# Nanobody edits against a PepSY domain-containing protein

A tyrosine on one strand of the target, a PepSY domain-containing protein, drew side chains from the nanobody's framework and from two of its binding loops, CDR1 and CDR3. All structures and binding outcomes here were computed predictions, and none was measured in an experiment.

Target sequence: MSYVDPDYKTKKAFKEAVTAGIEHRTYSYAGVFPTKQDGHDVIEGPHYPKAHAWYAEVEVSDGVVIKVVA

Starting nanobody, numbered sequentially along the chain: QVQLVESGGGSVQAGGSLRLSCAASGYTSSYRLMAWFRQAPGKGDERVAVISLRLGITNYADSVKGRFTISQDNAKNTVYLQMNSLKPEDTALYYCASMDLSLDIDSEWNWGQGTQVTVSS

Modelled complex:
């Protein structure tokens, strides 16, 4: 599971930003390795200040969120 | 309605192992997360482990990483928590939880009743 940059307080805000065409790169704070670069991943948000208030399944291409699946 | 029934809790000595089970029913969506949370007296809830049922992707709390393993058996609609190298600080009420990502009112966990784990030195 991954975080996204930019980060969002709510799932609704994240979904709206993806629809608006804002680029979201996935990352993991605990890993030295890149997150899943292609295929489906789960976003856990926010990273800060109150972590893991929402979750979304996304499609990722070249490390960037291209679609919110659910 | 999603129904979650935990089992496998009990008392063990430090260094021991337990396997928790969560039998789930009543869900129709493949876009589901299953998780284990724990609550010790006087402490807030801690998300111990989470799994995407569709993707098999997992994550763990730092406090249990390398000792606990979350897994699924899709044929039995059951999620497990294998707990190894147990410590007294793992003593808590362990909750199974489920979230349906496909719902517009998502980001709410449905909770089981919990199963007690007690680790003595």
């Amino acid at each position: 599971m991954s975080y996204v940059d930019p980060d969002y307080k709510t799932k609704k805000a994240f979904k709206e930003a993806v629809t608006a065409g804002i680029e979201h790169r996935t990352y993991s704070y605990a890993g030295v390795f890149p997150t899943k670069q292609d295929g489906h991943d789960v976003i856990e948000g926010p990273h800060y200040p109150k972590a893991h208030a929402w979750y979304a399944e996304v499609e990722v291409s070249d490390g960037v969120v291209i679609k919110v699946v659910a | 309605q999603v129904q979650l029934v935990e089992s496998g809790g009990g008392s063990v000595q430090a260094g021991g192992s337990l396997r928790l089970s969560c039998a789930a029913s009543g869900y129709t969506s493949s876009y589901r997360l299953m998780a284990w949370f724990r609550q010790a007296p006087g402490k807030g809830d801690e998300r111990v482990a989470v799994i995407s049922l569709r993707l098999g992707i997992t994550n763990y709390a730092d406090s249990v990483k390398g000792r606990f393993t979350i897994s699924q058996d899709n044929a039995k609609n059951t999620v497990y928590l294998q707990m190894n190298s147990l410590k007294p600080e793992d003593t808590a009420l362990y909750y199974c939880a489920s979230m349906d990502l496909s719902l517009d009112i998502d980001s709410e966990w449905n909770w089981g009743q919990g199963t007690q784990v007690t680790v003595s030195s």

That tyrosine, target Tyr55, lay against binder Leu33, Met99, Leu101 and Trp109. It also hydrogen-bonded to binder Arg47, which formed a salt bridge with target Glu44. In CDR2, binder Arg54 paired with target Glu57, while binder Val50, Ile57 and Asn59 gathered around target Met1. Each trial edited the incumbent, the best binder up to that point.

## Trial 1: leucine 33 to aspartate, serine 52 to glycine, leucine 55 to glycine

The predicted change in binding was a large decrease, and no reliable complex emerged. Binder Leu33 had covered target Tyr55, and binder Leu55 had rested on target His40, Asp41 and Glu57. A charge beside the ring and two flexible glycines in CDR2 were both plausible causes.

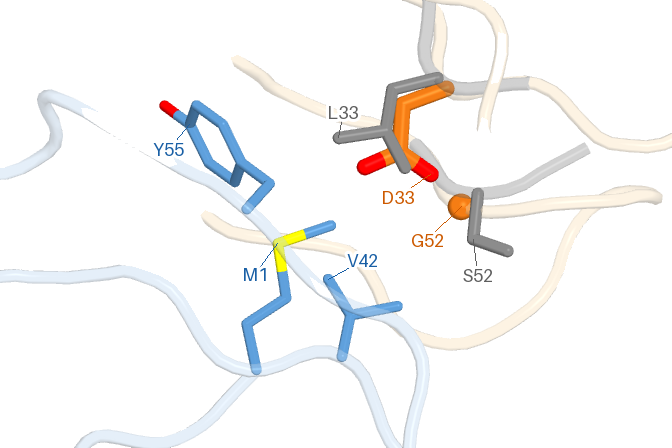
Leucine 33 to aspartate and serine 52 to glycine, laid onto the earlier pose, with old side chains gray, new ones orange, and target Met1, Val42 and Tyr55 blue. Only one of the repeated predictions is pictured each time, with dashes for its possible hydrogen bonds; the text counts only contacts that most of the models share.

## Trial 2: leucine 55 to methionine

This edit left the nanobody a weaker predicted binder. Methionine met target His40, Asp41 and Glu57 just as leucine had, and contacts elsewhere were both gained and lost, leaving no clear explanation. The more flexible side chain may have cost more to hold still.

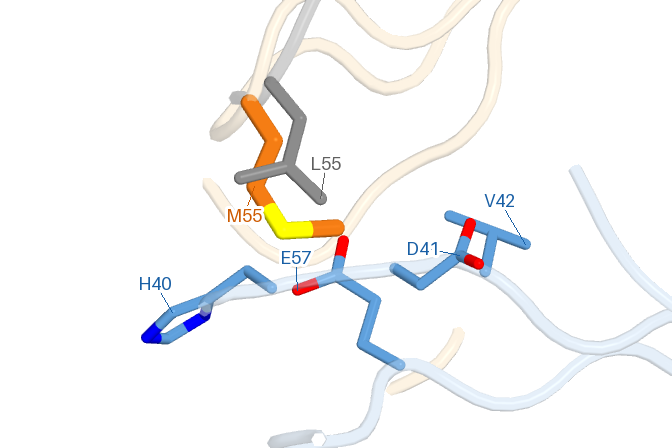
Leucine 55 to methionine beside target His40, Asp41, Val42 and Glu57.

## Trial 3: valine 50 to proline, serine 52 to threonine, serine 107 to aspartate

These edits seemed to hurt modelled binding. Binder Asp107 formed a backbone hydrogen bond with target Ala53, replacing serine's contact with target Trp54, but binder Arg54 lost its bond to target His40. Proline, which lacks a backbone hydrogen donor, may have disturbed CDR2.

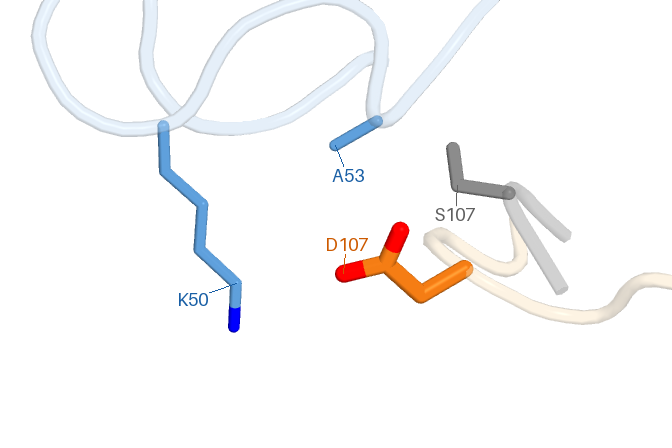
Serine 107 to aspartate near target Lys50 and Ala53, with the old binder laid onto the new pose.

## Trial 4: leucine 33 to glutamine, arginine 54 to leucine, serine 107 to glycine

With these edits in place, predicted binding fell sharply, and the binder could not be placed reliably. Leucine could supply neither arginine's salt bridge to target Glu57 nor its hydrogen bond to target His40. Polar glutamine was probably also a poor partner for target Tyr55.

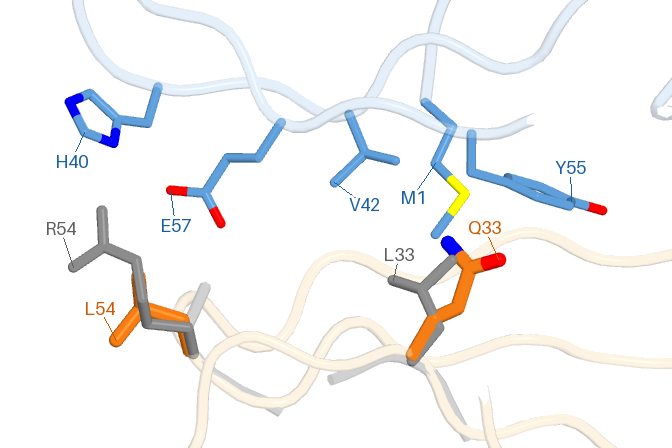
Leucine 33 to glutamine and arginine 54 to leucine, laid onto the earlier pose near target His40, Tyr55 and Glu57.

## Trial 5: methionine 34 to isoleucine, asparagine 59 to serine, leucine 103 to tyrosine

This variant was predicted to bind more avidly than the incumbent, and all three edits were carried forward. Binder Ser59 kept asparagine's contacts with target Met1 and Glu44, binder Tyr103 grazed target Lys11, and binder Ile34 made no steady contact. New hydrogen bonds from binder Thr58 and Asp106 to the backbones of target Met1 and Lys11, respectively, may have helped, though no single edit could be credited.

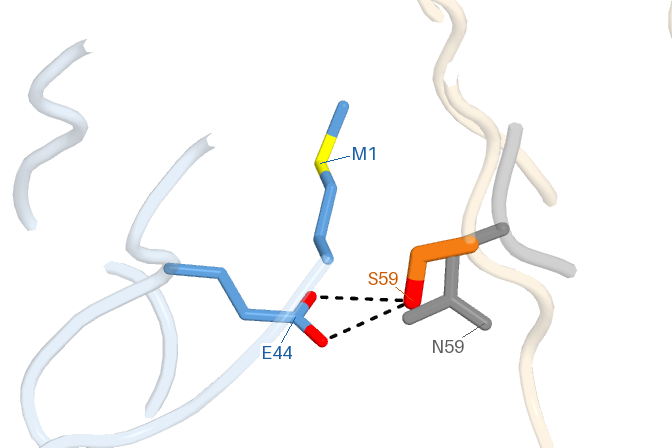
Asparagine 59 to serine beside target Met1 and Glu44.

## Trial 6: isoleucine 57 to valine

The computed change in binding was an increase, and valine was kept. Isoleucine had touched target Met1 and Asp41, whereas valine touched target Met1 and Val42. The shorter side chain may have fitted better between these two nonpolar neighbours.

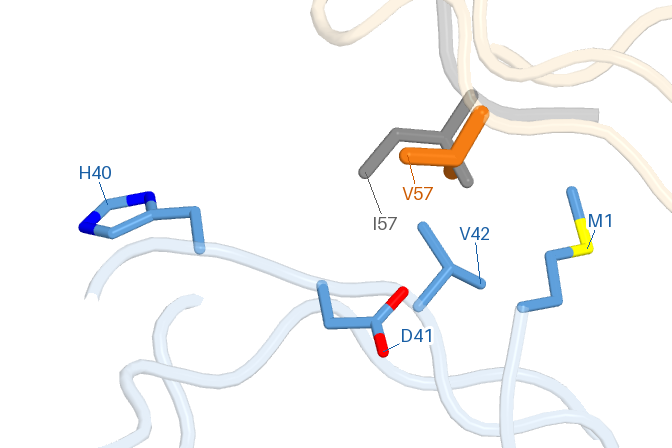
Isoleucine 57 to valine among target Met1, His40, Asp41 and Val42.

## Trial 7: tyrosine 31 to arginine, serine 52 to valine, serine 59 to aspartate

These edits left a much weaker predicted binder with no dependable docking position. Binder Tyr31 had lain on target Glu57, Val69 and Ala70, and binder Ser59 had bonded to target Glu44. Losing the ring and bringing two acids together could each have contributed.

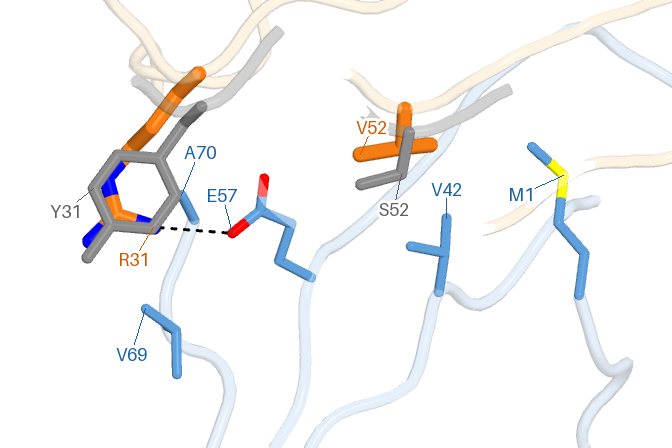
Tyrosine 31 to arginine and serine 52 to valine near target Met1, Val42, Glu57, Val69 and Ala70.

## Trial 8: leucine 33 to tyrosine, isoleucine 51 to valine, leucine 101 to tyrosine

This combination appeared to damage modelled binding badly, yielding no trustworthy complex. Both leucines had pressed against target Tyr55, while binder Ile51 had only brushed target Met1. The space around the target's ring may have been too tight for two more rings.

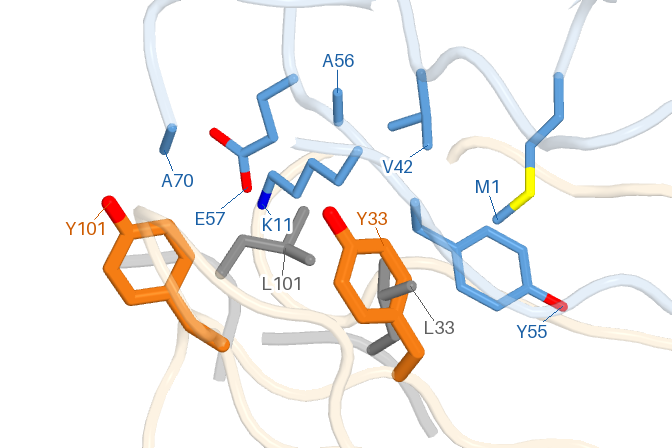
Leucines 33 and 101 to tyrosine around target Val42, Tyr55 and Ala70.

## Trial 9: tyrosine 31 to alanine

With alanine in place, predicted binding fell steeply. Tyrosine had spanned target Glu57, Val69 and Ala70, a patch the methyl group scarcely reached. Binder Arg54 and Ser59 also lost their hydrogen bonds to target His40 and Glu44, suggesting that the ring had steadied the wider interface.

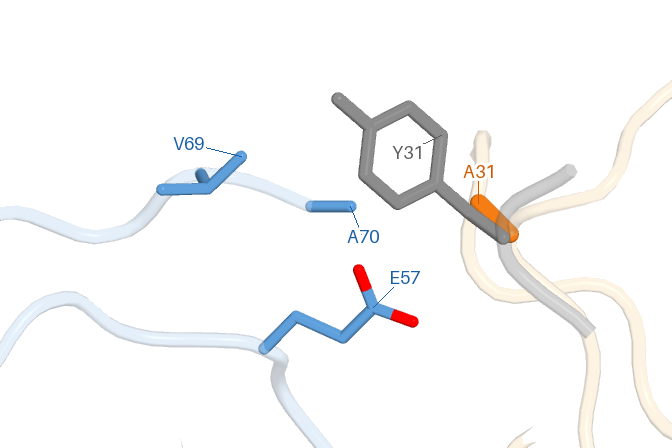
Tyrosine 31 to alanine beside target Glu57, Val69 and Ala70.

## Trial 10: leucine 55 to alanine, valine 57 to isoleucine, isoleucine 105 to serine

This variant was expected to bind far less avidly than the incumbent. Binder Ala55 kept target His40 but gave up Asp41 and Glu57, a plausible source of the loss. Binder Ile57 retained valine's partners while undoing an earlier favorable edit, and binder Ser105 only skimmed target Lys11.

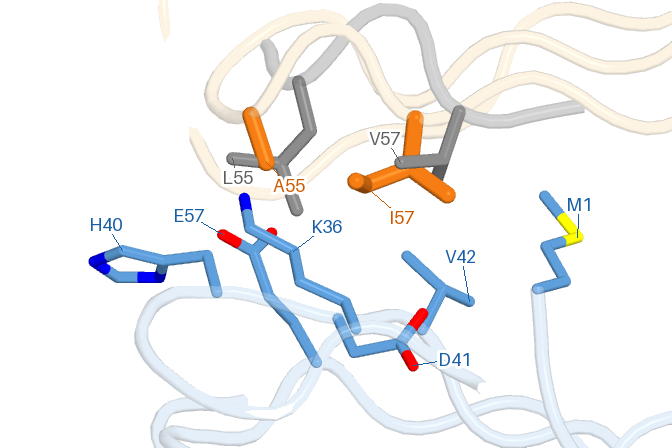
Valine 57 to isoleucine and leucine 55 to alanine near target Met1, His40, Asp41, Val42 and Glu57.

## Trial 11: leucine 55 to alanine, serine 59 to aspartate, aspartate 106 to tyrosine

The predicted effect on binding was a large decrease. Binder Asp59 set a negative charge beside target Glu44, probably turning a hydrogen bond into repulsion. Binder Ala55 fell short of target Asp41, binder Tyr106 hardly met target Ala53, and the backbone bond to target Met1 disappeared.

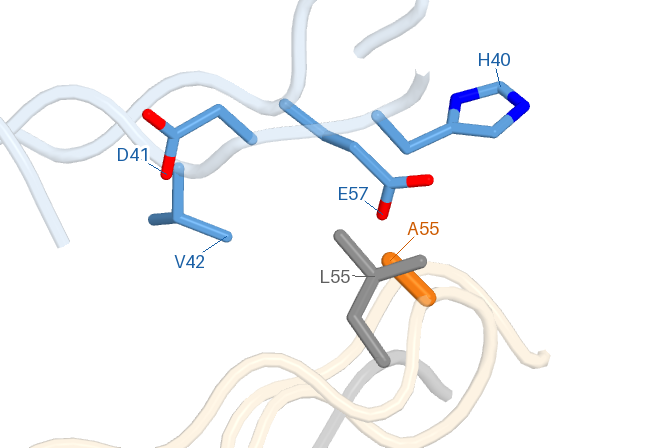
Leucine 55 to alanine beside target His40, Asp41, Val42 and Glu57.

## Trial 12: leucine 55 to tyrosine, threonine 58 to isoleucine, leucine 101 to methionine

These edits made the nanobody a far weaker binder in the prediction. The new tyrosine lacked leucine's contact with target Asp41, and binder Ile58 lost the backbone bond to target Met1. Binder Met101 stayed on target Tyr55, traded target Ala70 for Glu57 and gained a backbone hydrogen bond to target Lys11, apparently too little to offset the CDR2 losses.

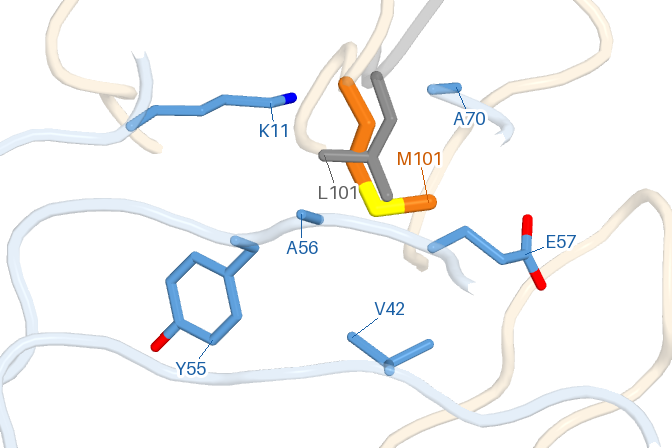
Leucine 101 to methionine near target Lys11, Tyr55, Glu57 and Ala70.

## Trial 13: arginine 32 to histidine, methionine 99 to arginine, aspartate 100 to glutamate

These edits seemed to help predicted binding, and all three joined the incumbent. Binder Arg99 lay on target Tyr55 as methionine had and added a hydrogen bond to the backbone of target Ala53, a role suited to its long stem and polar tip. Binder Ser102 and Tyr103 gained backbone bonds to target Lys11 and Lys15, although binder Tyr31 withdrew from target Glu57 and Val69. Binder positions 32 and 100 made no steady contact before or after, but could have acted indirectly.

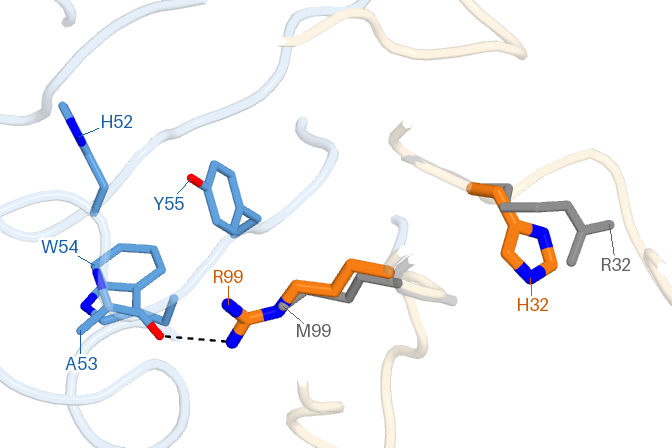
Methionine 99 to arginine and arginine 32 to histidine, with target His52, Ala53, Trp54 and Tyr55.

## Trial 14: serine 52 to arginine, serine 102 to alanine, aspartate 106 to arginine

With these edits in place, computed binding dropped heavily, and no convincing arrangement was found. Binder Ser52 had sat close to target Met1 and Val42, where arginine may not have fitted. Binder Asp106 had touched target Lys11, so reversing its charge risked repulsion.

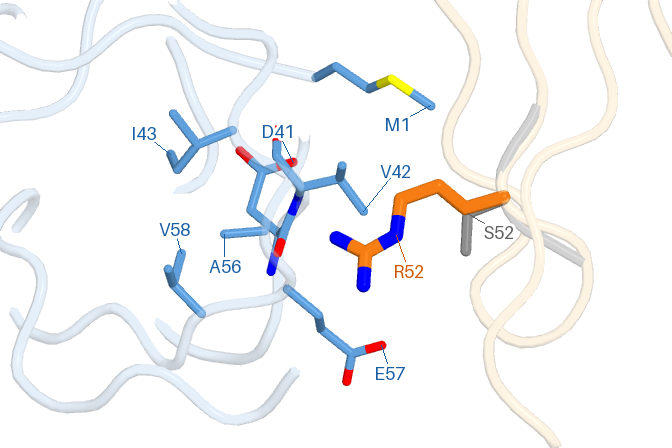
Serine 52 to arginine, laid onto the earlier pose near target Met1, Asp41, Val42 and Glu57.

## Trial 15: valine 50 to tyrosine, leucine 55 to phenylalanine, serine 102 to alanine

This variant was predicted to bind much less avidly than the incumbent. Binder Tyr50 met target Val42 instead of Met1, binder Phe55 exchanged target Asp41 for Val69, and binder Ala102 lost the backbone bond to target Lys11. The whole binder shifted, perhaps to accommodate the larger rings.

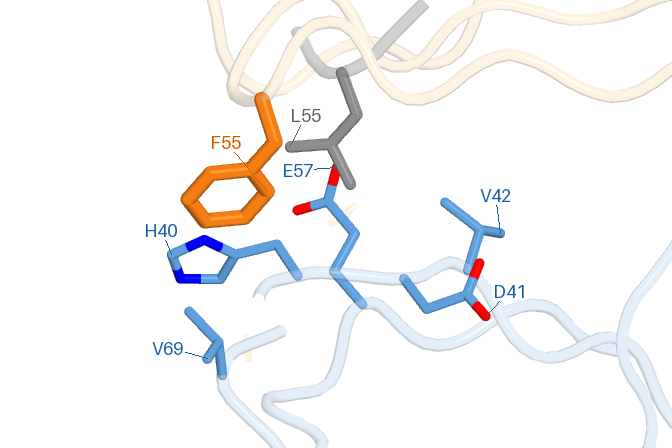
Leucine 55 to phenylalanine near target His40, Asp41, Glu57 and Val69.

## Trial 16: valine 57 to leucine, serine 59 to asparagine, tyrosine 103 to valine

The modelled change in binding was a large decrease. Binder Leu57 left target Met1 and Val42 for Asp41, and binder Thr58 lost its backbone bond to target Met1, which may have loosened CDR2. Binder Asn59 preserved serine's contacts. Binder Val103 kept the backbone bond to target Lys15 but moved its packing toward target Val69 and Ala70.

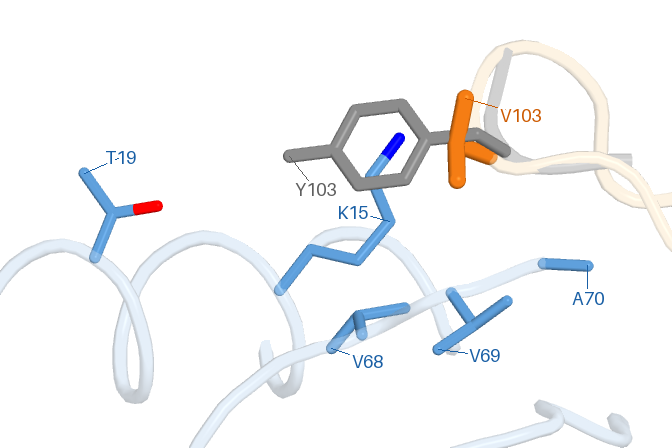
Tyrosine 103 to valine near target Lys15, Val68, Val69 and Ala70.

## The edits carried forward

The best design came from trial 13 and was predicted to bind far better than the start, with a confidently modelled interface. It carried arginine 32 to histidine, methionine 34 to isoleucine, isoleucine 57 to valine, asparagine 59 to serine, methionine 99 to arginine, aspartate 100 to glutamate and leucine 103 to tyrosine.

Final sequence: QVQLVESGGGSVQAGGSLRLSCAASGYTSSYHLIAWFRQAPGKGDERVAVISLRLGVTSYADSVKGRFTISQDNAKNTVYLQMNSLKPEDTALYYCASRELSYDIDSEWNWGQGTQVTVSS

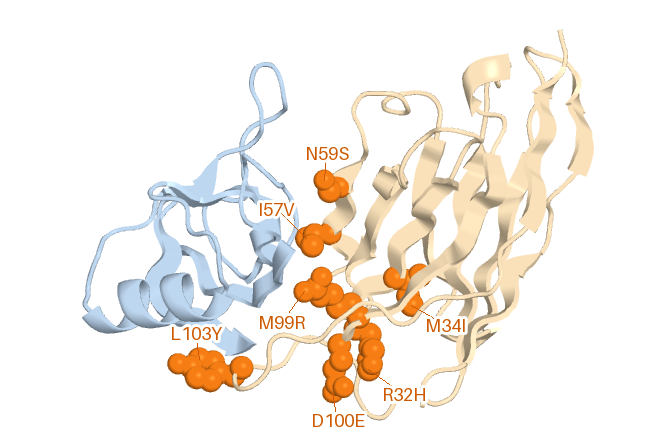
The final complex, with the target pale blue, the binder pale orange and side chains that differ from the start as orange spheres.

## What the predictions favored

The predictions favored surrounding target Tyr55 with binder Leu33, Leu101, Trp109 and the stem of Arg99, while binder Arg47 and Arg54 paired with target Glu44 and Glu57. Backbone hydrogen bonds tied binder Thr58, Ser102 and Tyr103 to target Met1, Lys11 and Lys15.

Single edits gave the firmest preferences in the binder: tyrosine over alanine at 31, leucine over methionine at 55, and valine over isoleucine at 57. Combined edits suggested, less certainly, keeping small side chains at binder positions 50 and 52 and a neutral hydrogen-bonding one at 59. The binder changes to avoid appeared to be polar or bulky replacements at 33, any tested departure from Leu55, an acid facing target Glu44, and a positive charge beside target Lys11.